Student: What is the target, and where does the binder sit?

Tutor: It is a DUF2188 domain-containing protein from Neoroseomonas, possibly one domain of it. The site is a face of β-strands and the loops around them.

Student: The target sequence is: MPDGSASPPLYWTRDAHGWIAPCGEEGQGEARVLGYSNGWAWIVDMLPGTDEAVITAGRAHASLDEAKRLAEQQVAAWPVPIDGARQL

The starting design, a helical minibinder of 89 residues, is: QSLNPIFVSQVLKILANMAKESGDPKVVETTEIFEEILTNPKYSNKERLKLLKKEKKRLEKSDLDGKPFYTHMASILIEFLENQIKKEQ

Structure prediction before any mutation:
Amino acid sequence: MPDGSASPPLYWTRDAHGWIAPCGEEGQGEARVLGYSNGWAWIVDMLPGTDEAVITAGRAHASLDEAKRLAEQQVAAWPVPIDGARQL
Amino acid sequence: QSLNPIFVSQVLKILANMAKESGDPKVVETTEIFEEILTNPKYSNKERLKLLKKEKKRLEKSDLDGKPFYTHMASILIEFLENQIKKEQ
């Protein structure tokens, strides 16, 4: 269990393409980690399929665990995207 | 037909950043195809949906670097457009 000062872990499971975890207040969001030649890509989609969806993504070069932690940090920071822009 | 410009900008920024370190011309190609589909005002949203489904099928047959990422991005965009089209009915 994480302590109260760290981003909460998500529940990651494997699928055919990599790793997936539900996220968001009622689990409606989706975090993914997928293979890439220079490490891993992570994607967070907090409101899938809406016209107010916020999608963030990035790279992790060191490890799968780094990719998972970066995705978890983005979920914890929502609705504030990496660059600070607000969804309109 | 217009798309939410903030969502489109988010997607294009992601794609540009992911392509930056790839070196794979197939990654550049799909990035340009996504940009054309999302930004050309001549397309209706139904046309964009058809083009995205076509691109996803092309990606599934490809060996491009990061194929699962680009295939999943196509799925995100398809779902987004399906919901936009439903709202218009």

What does that face offer?

Tutor: The target's strands expose a nonpolar patch of L34, Y36, A41, I43, I55 and A57. Around it lie charged E30, R32 and R59, and a loop running from P48 through D51. The binder presents helices 1 and 4. All structures and binding effects here are computed, and none is measured. Each candidate is compared with the reference, the best design so far.

Student: What happens with M18→Y, in helix 1?

Tutor: It is expected to reduce affinity sharply. M18 lies against target Y36, A41 and R59, with a backbone hydrogen bond to Y36. With tyrosine, no reliable binding arrangement emerges. A rigid ring may not fit where flexible methionine does.

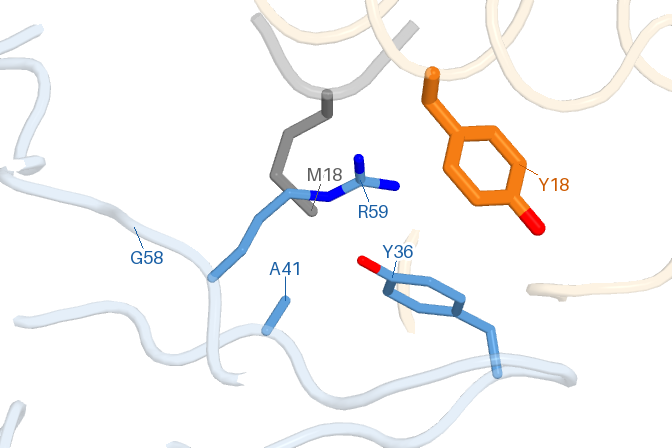
M18→Y near target Y36, A41 and R59, with the old side chain gray, the new one orange and target residues blue. Dashes in these pictures mark polar contacts in a single prediction; a bond that most other predictions lack is treated as absent in the text.

Student: And F69→Q, in helix 4?

Tutor: That is predicted to be severely damaging. F69 rests among target L34, Y36, I43 and A57, and the glutamine version cannot be placed with confidence. A polar amide is probably a poor substitute for a ring covering that greasy patch.

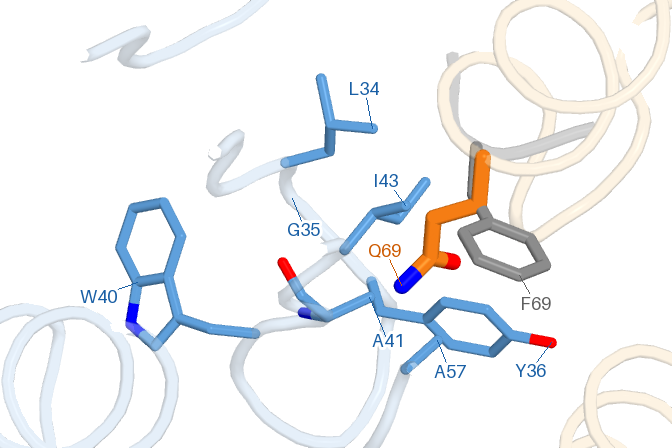
F69→Q overlaid on the reference pose, near target L34, Y36, I43 and A57.

Student: What about I14→W, M18→W, F69→W and H72→E together?

Tutor: A large loss of affinity is expected, and the pose becomes uncertain. In the reference, I14 touches target I55, T56 and A57, while H72 hydrogen-bonds to target E30 and R32. Tryptophans could crowd the nonpolar face, and glutamate could repel E30, but their effects cannot be separated.

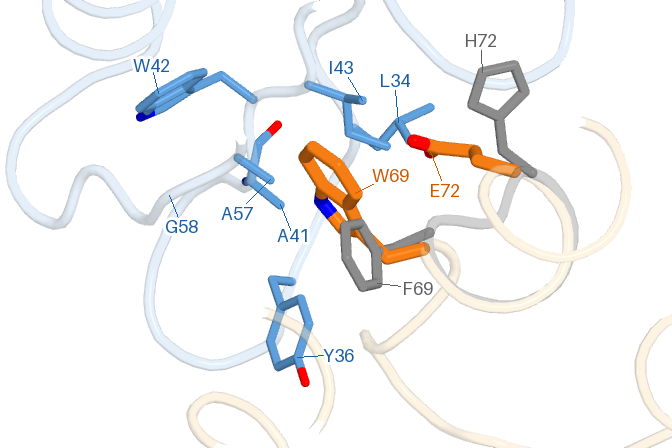
F69→W and H72→E overlaid on the reference pose, near target L34, Y36 and I43.

Student: How does I6→V with K13→Y, D65→E and F69→A fare?

Tutor: The set is predicted to be very damaging, leaving no trustworthy complex. I6 has no lasting contact, but K13 forms a salt bridge with target D83, and the binder's loop residue D65 hydrogen-bonds to target S37. Alanine also removes the F69 ring, a plausible cause that this candidate does not isolate.

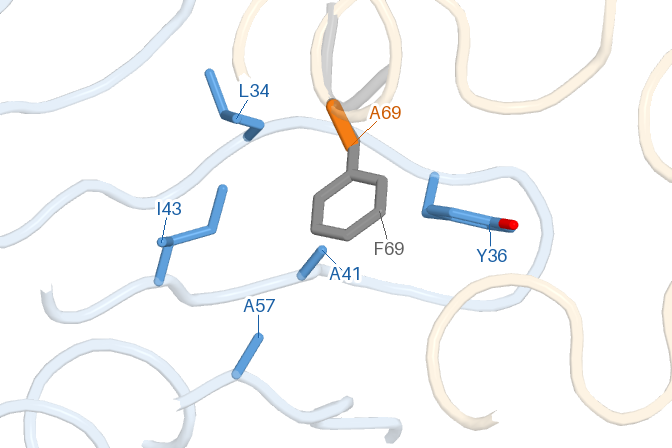
F69→A overlaid on the reference pose, near target L34, Y36, I43 and A57.

Student: Then H72→F alone, in helix 4?

Tutor: It is expected to reduce affinity. Phenylalanine lies against target E30, R32, L34 and I43, but cannot make histidine's hydrogen bonds to E30 and R32. This charged edge seems to prefer a partner that can hydrogen-bond.

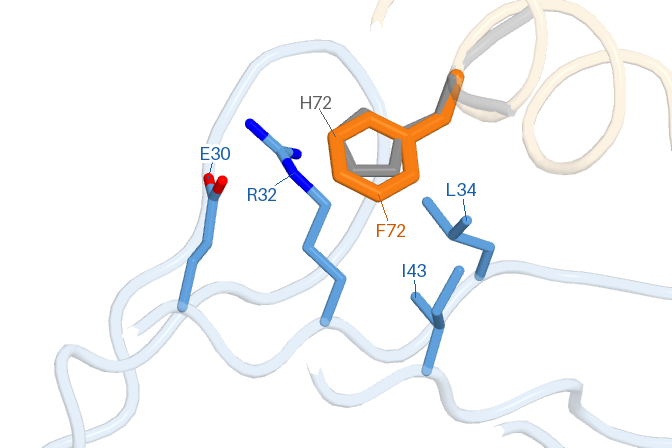
H72→F beside target E30, R32, L34 and I43.

Student: What does F69→K do?

Tutor: The prediction is heavily damaging, with no dependable pose. Lysine has a long hydrocarbon stem, but replacing the ring would put its charge by target L34, Y36 and I43, where shedding water is probably costly.

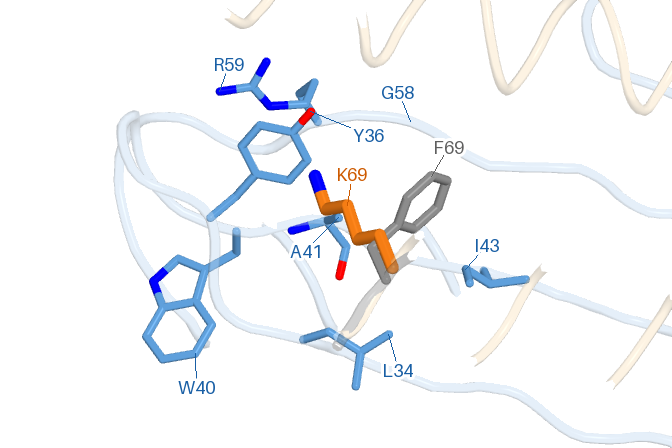
F69→K overlaid on the reference pose, near target L34, Y36 and I43.

Student: And N4→K, Q10→Y, K13→N and N83→L?

Tutor: Together they are expected to reduce affinity. K4 keeps the hydrogen bond to the backbone of target D51 and adds salt bridges to D51 and E52. Y10 bonds to the target's I55 backbone, which Q10 only grazed. However, N13 gives up the salt bridge to target D83, L83 loses the bond to the target's G49 backbone, and binder H72 lets go of E30. Those losses may outweigh the gains.

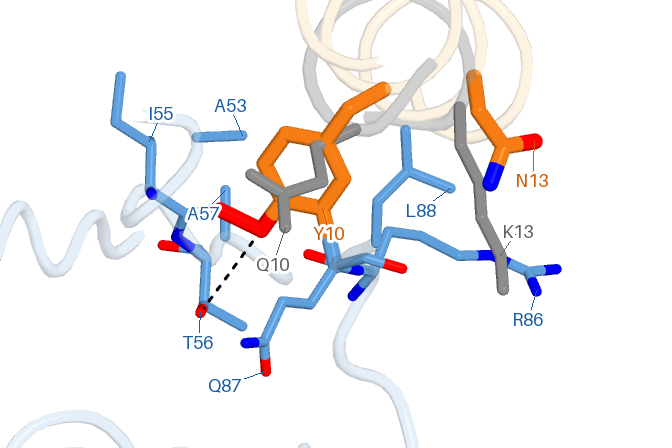
Q10→Y and K13→N near target I55, T56, R86 and Q87.

Student: What about I14→L, in helix 1?

Tutor: It is predicted to be tolerated, with affinity about unchanged. Leucine meets target I55, T56 and A57 just as isoleucine does, so either aliphatic shape appears to serve. The reference keeps I14.

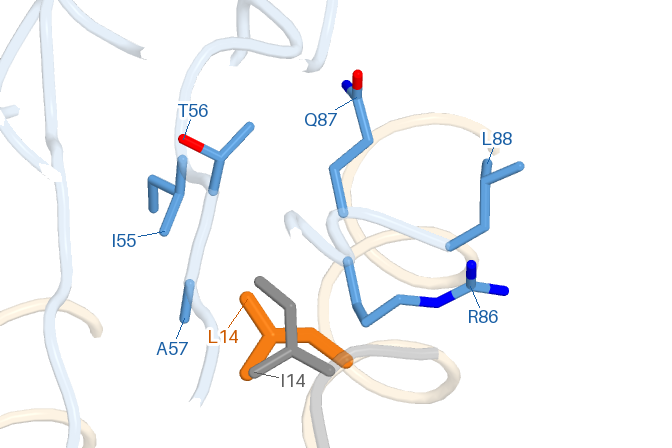
I14→L beside target I55, T56 and A57.

Student: And V11→F, in the same helix?

Tutor: Little change in affinity is expected. Valine only brushes target I55, and phenylalanine finds no consistent partner, so the added bulk seems to go unused. The mutation is not kept.

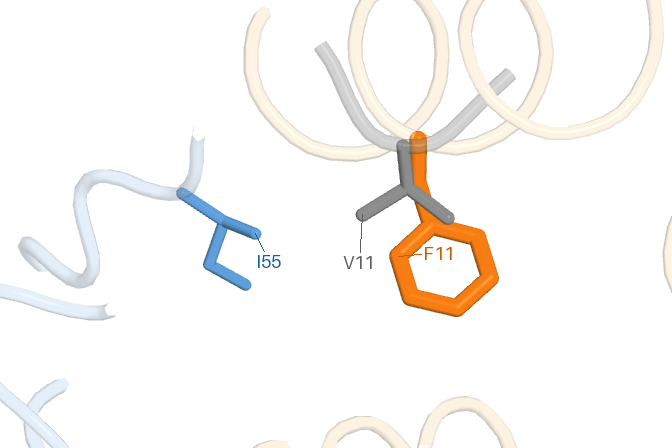
V11→F near target I55.

Student: How about S22→Q, F69→L, I76→Y and E79→D?

Tutor: That combination is predicted to be strongly damaging, and its placement is unresolved. In the reference, S22 makes no steady contact, I76 leans on target I55 and E79 on target G49. Leucine may underfill the space F69 occupies, or tyrosine may crowd position 76; neither is tested alone.

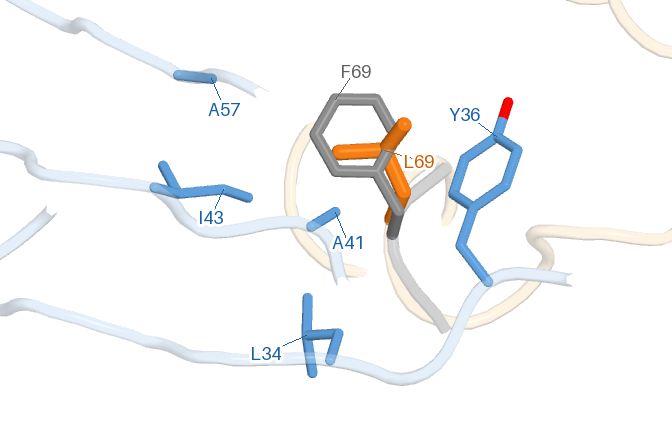
F69→L overlaid on the reference pose, near target L34, Y36, I43 and A57.

Student: What comes of Q10→H, in helix 1?

Tutor: It is predicted to be tolerated, without a gain. Glutamine skims target A53, V54 and I55, and histidine skims only V54. The salt bridge from binder K87 to target D51 also disappears, which suggests it is not essential. Q10 stays.

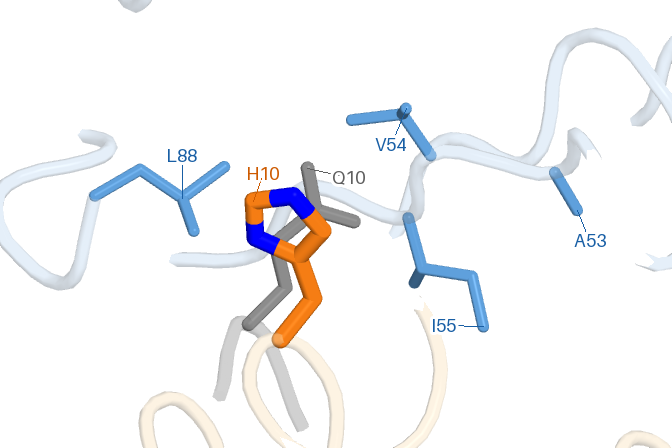
Q10→H near target A53, V54 and I55.

Student: And I6→A, near the start of helix 1?

Tutor: This is expected to enhance affinity, and it becomes the reference. Neither side chain holds a steady contact with the target. Binder Q10, however, now settles against target I55 and hydrogen-bonds to its backbone. The smaller residue may let the helix seat differently, an indirect effect.

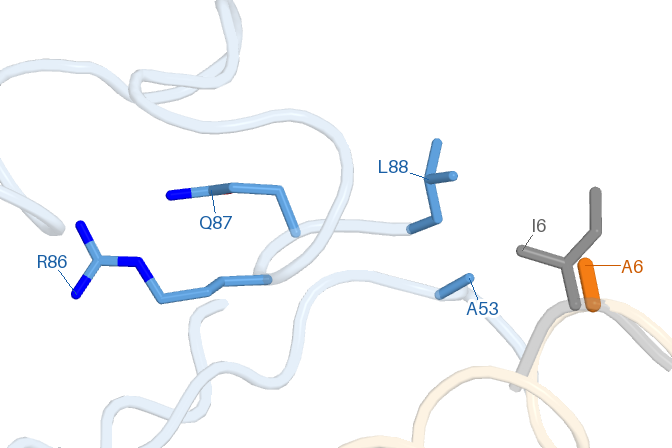
I6→A near target A53, R86, Q87 and L88.

Student: On that background, what about E21→S, D65→E, G66→M and K87→R?

Tutor: They are predicted to be damaging. S21 hydrogen-bonds to target R59 but lacks glutamate's salt bridge. E65 loses the hydrogen bonds to target S37, and R87 the salt bridge to target D51. M66 reaches target Y36 and R59, which glycine did not grip, yet binder F69 loses Y36, and I14 and P68 lose nonpolar contacts too. The interface seems to loosen overall.

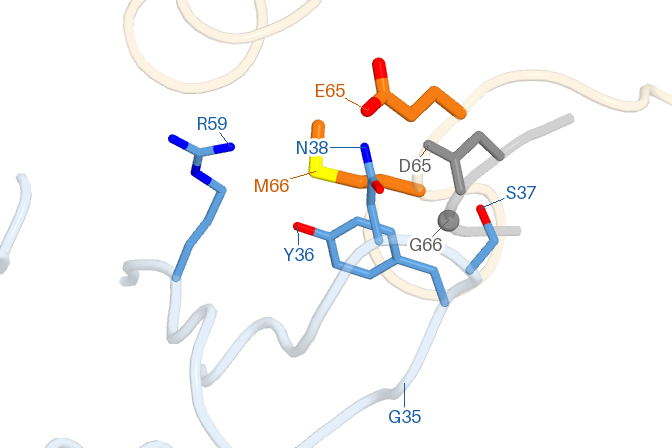
D65→E and G66→M near target Y36, S37, N38 and R59.

Student: What is the effect of F69→D?

Tutor: It is expected to reduce affinity drastically, and no credible pose remains. In this reference, the ring contacts target A41 as well as L34, Y36, I43 and A57. Short, charged aspartate, like glutamine and lysine, presumably cannot cover that surface.

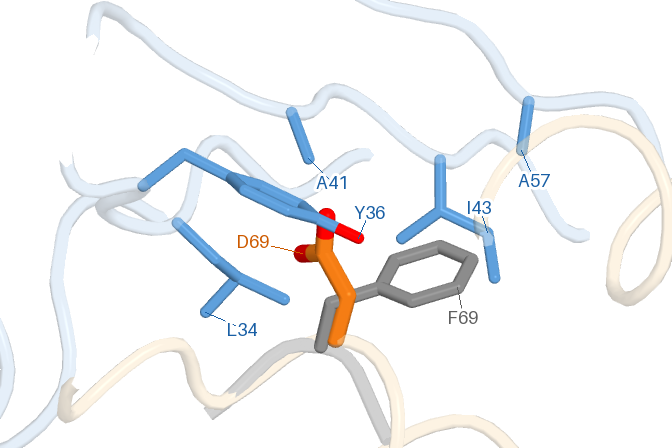
F69→D overlaid on the reference pose, near target L34, Y36, A41, I43 and A57.

Student: And F7→E, G66→F, P68→M and I76→Y?

Tutor: Severe damage is predicted, with the binding mode left unclear. In the reference, F7 touches target I55, P68 touches L34, and I76 touches I43, while G66 sits close to target G35 and Y36. Adding a charge and several bulky groups could disrupt this nonpolar fit even with F69 intact.

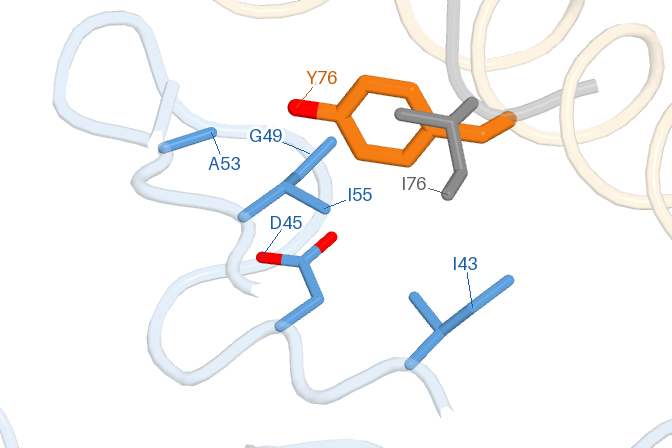
I76→Y near target I43, D45 and I55.

Student: What about G66→I, F69→L, N83→Y and K87→R?

Tutor: Affinity is expected to fall steeply, and the complex is not reliably modelled. The mutations replace a loop glycine, the central ring, and the binder residues that engage target G49 and D51. F69→L again appears in a large loss, but again with companions.

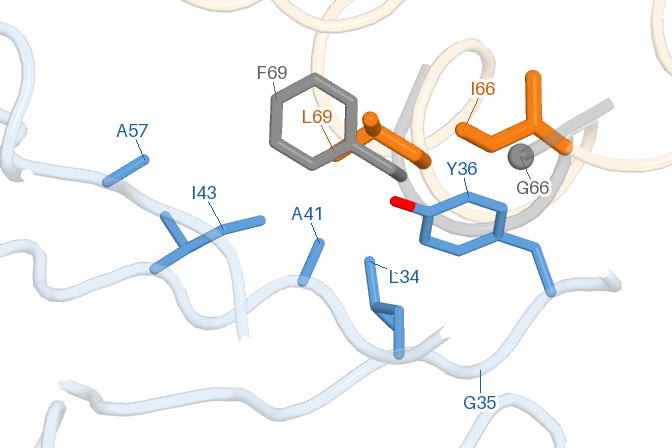
F69→L and G66→I near target L34, G35, Y36 and I43.

Student: And N4→Y, Q10→M, I14→Y and F69→G?

Tutor: This too is predicted to be highly damaging, without a settled pose. In the reference, N4 and Q10 hydrogen-bond to the backbone of target D51 and I55, and I14 lies along I55 to A57. Glycine removes the F69 ring and can weaken a helix, though any of the mutations may contribute.

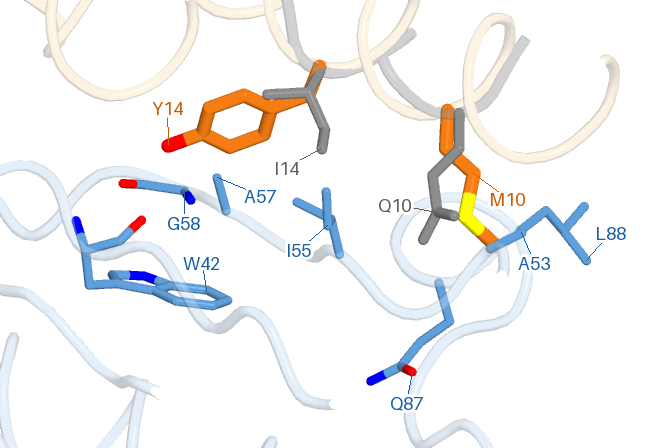
Q10→M and I14→Y overlaid on the reference pose, near target A53, I55 and A57.

Student: What does F80→Q do, in helix 4?

Tutor: It is predicted to be advantageous, and the reference now carries it along with I6→A. Phenylalanine lies against target D51, whereas glutamine lies against G49. An amide may suit this polar loop and its exposed backbone better than a ring does, although the contact changes alone do not explain the gain.

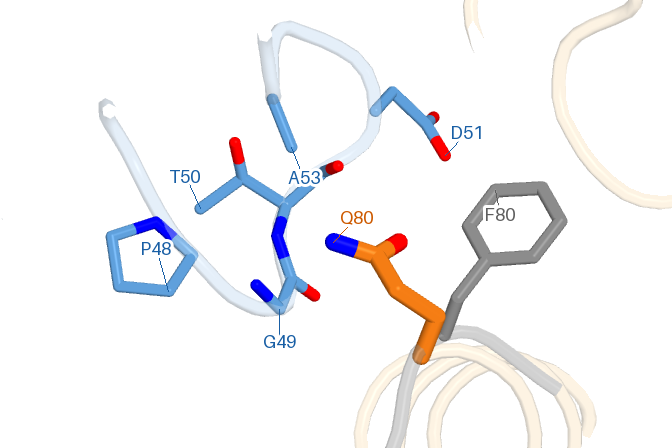
F80→Q beside target G49, T50 and D51.

Student: How do S22→D, H72→Q, E79→K and N83→H fare?

Tutor: Together they are expected to enhance affinity, and all are kept. D22 forms a salt bridge with target R59, where serine had no steady contact. Q72 loses the hydrogen bond to target E30 but, unlike phenylalanine, keeps the one to R32. K79 touches target P48 as well as G49. H83 retains the bond to the G49 backbone and adds contact with T50 and a hydrogen bond to D51. Binder Y70 loses its bond to target Y36. The gain belongs to the set as a whole.

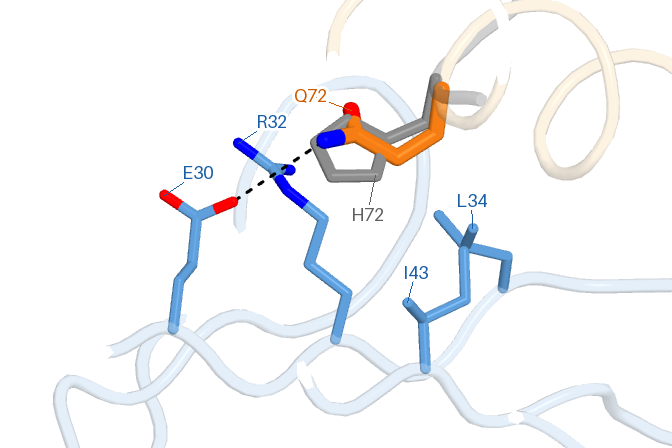
H72→Q beside target E30, R32, L34 and I43.

Student: Which design is best overall?

Tutor: That last candidate, carrying I6→A, S22→D, H72→Q, E79→K, F80→Q and N83→H. Its modelled interface is confident, and it is expected to bind far better than the start.

Its sequence is: QSLNPAFVSQVLKILANMAKEDGDPKVVETTEIFEEILTNPKYSNKERLKLLKKEKKRLEKSDLDGKPFYTQMASILIKQLEHQIKKEQ

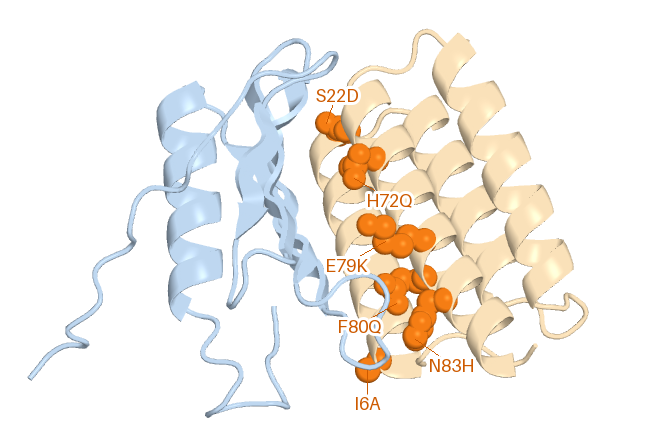
The final complex, with the target pale blue, the binder pale orange and side chains that differ from the start as orange spheres.

Student: So what does this target want from a binder?

Tutor: The predictions favor a nonpolar center with a polar rim. Binder F69 covers target L34, Y36, A41, I43 and A57. Binder F7, M73, I76 and an isoleucine or leucine at 14 gather around target I55, with flexible M18 beside G58 and R59. Small alanine is preferred to isoleucine at position 6.

At the rim, the favored design has acidic E21 and D22 facing target R59, D65 bonding to S37, and a hydrogen-bonding residue at 72 facing R32. Binder Q10 bonds to the target's I55 backbone, while N4, Q80 and H83 bond to the G49 to D51 loop. Several of these are supported only in combination.

The predictions argue against polar or charged residues at 69, tyrosine at 18 and phenylalanine at 72, and they prefer glutamine to a ring at 80. Every candidate that replaces F69 is expected to lose much of its affinity, so that ring is the first thing to preserve.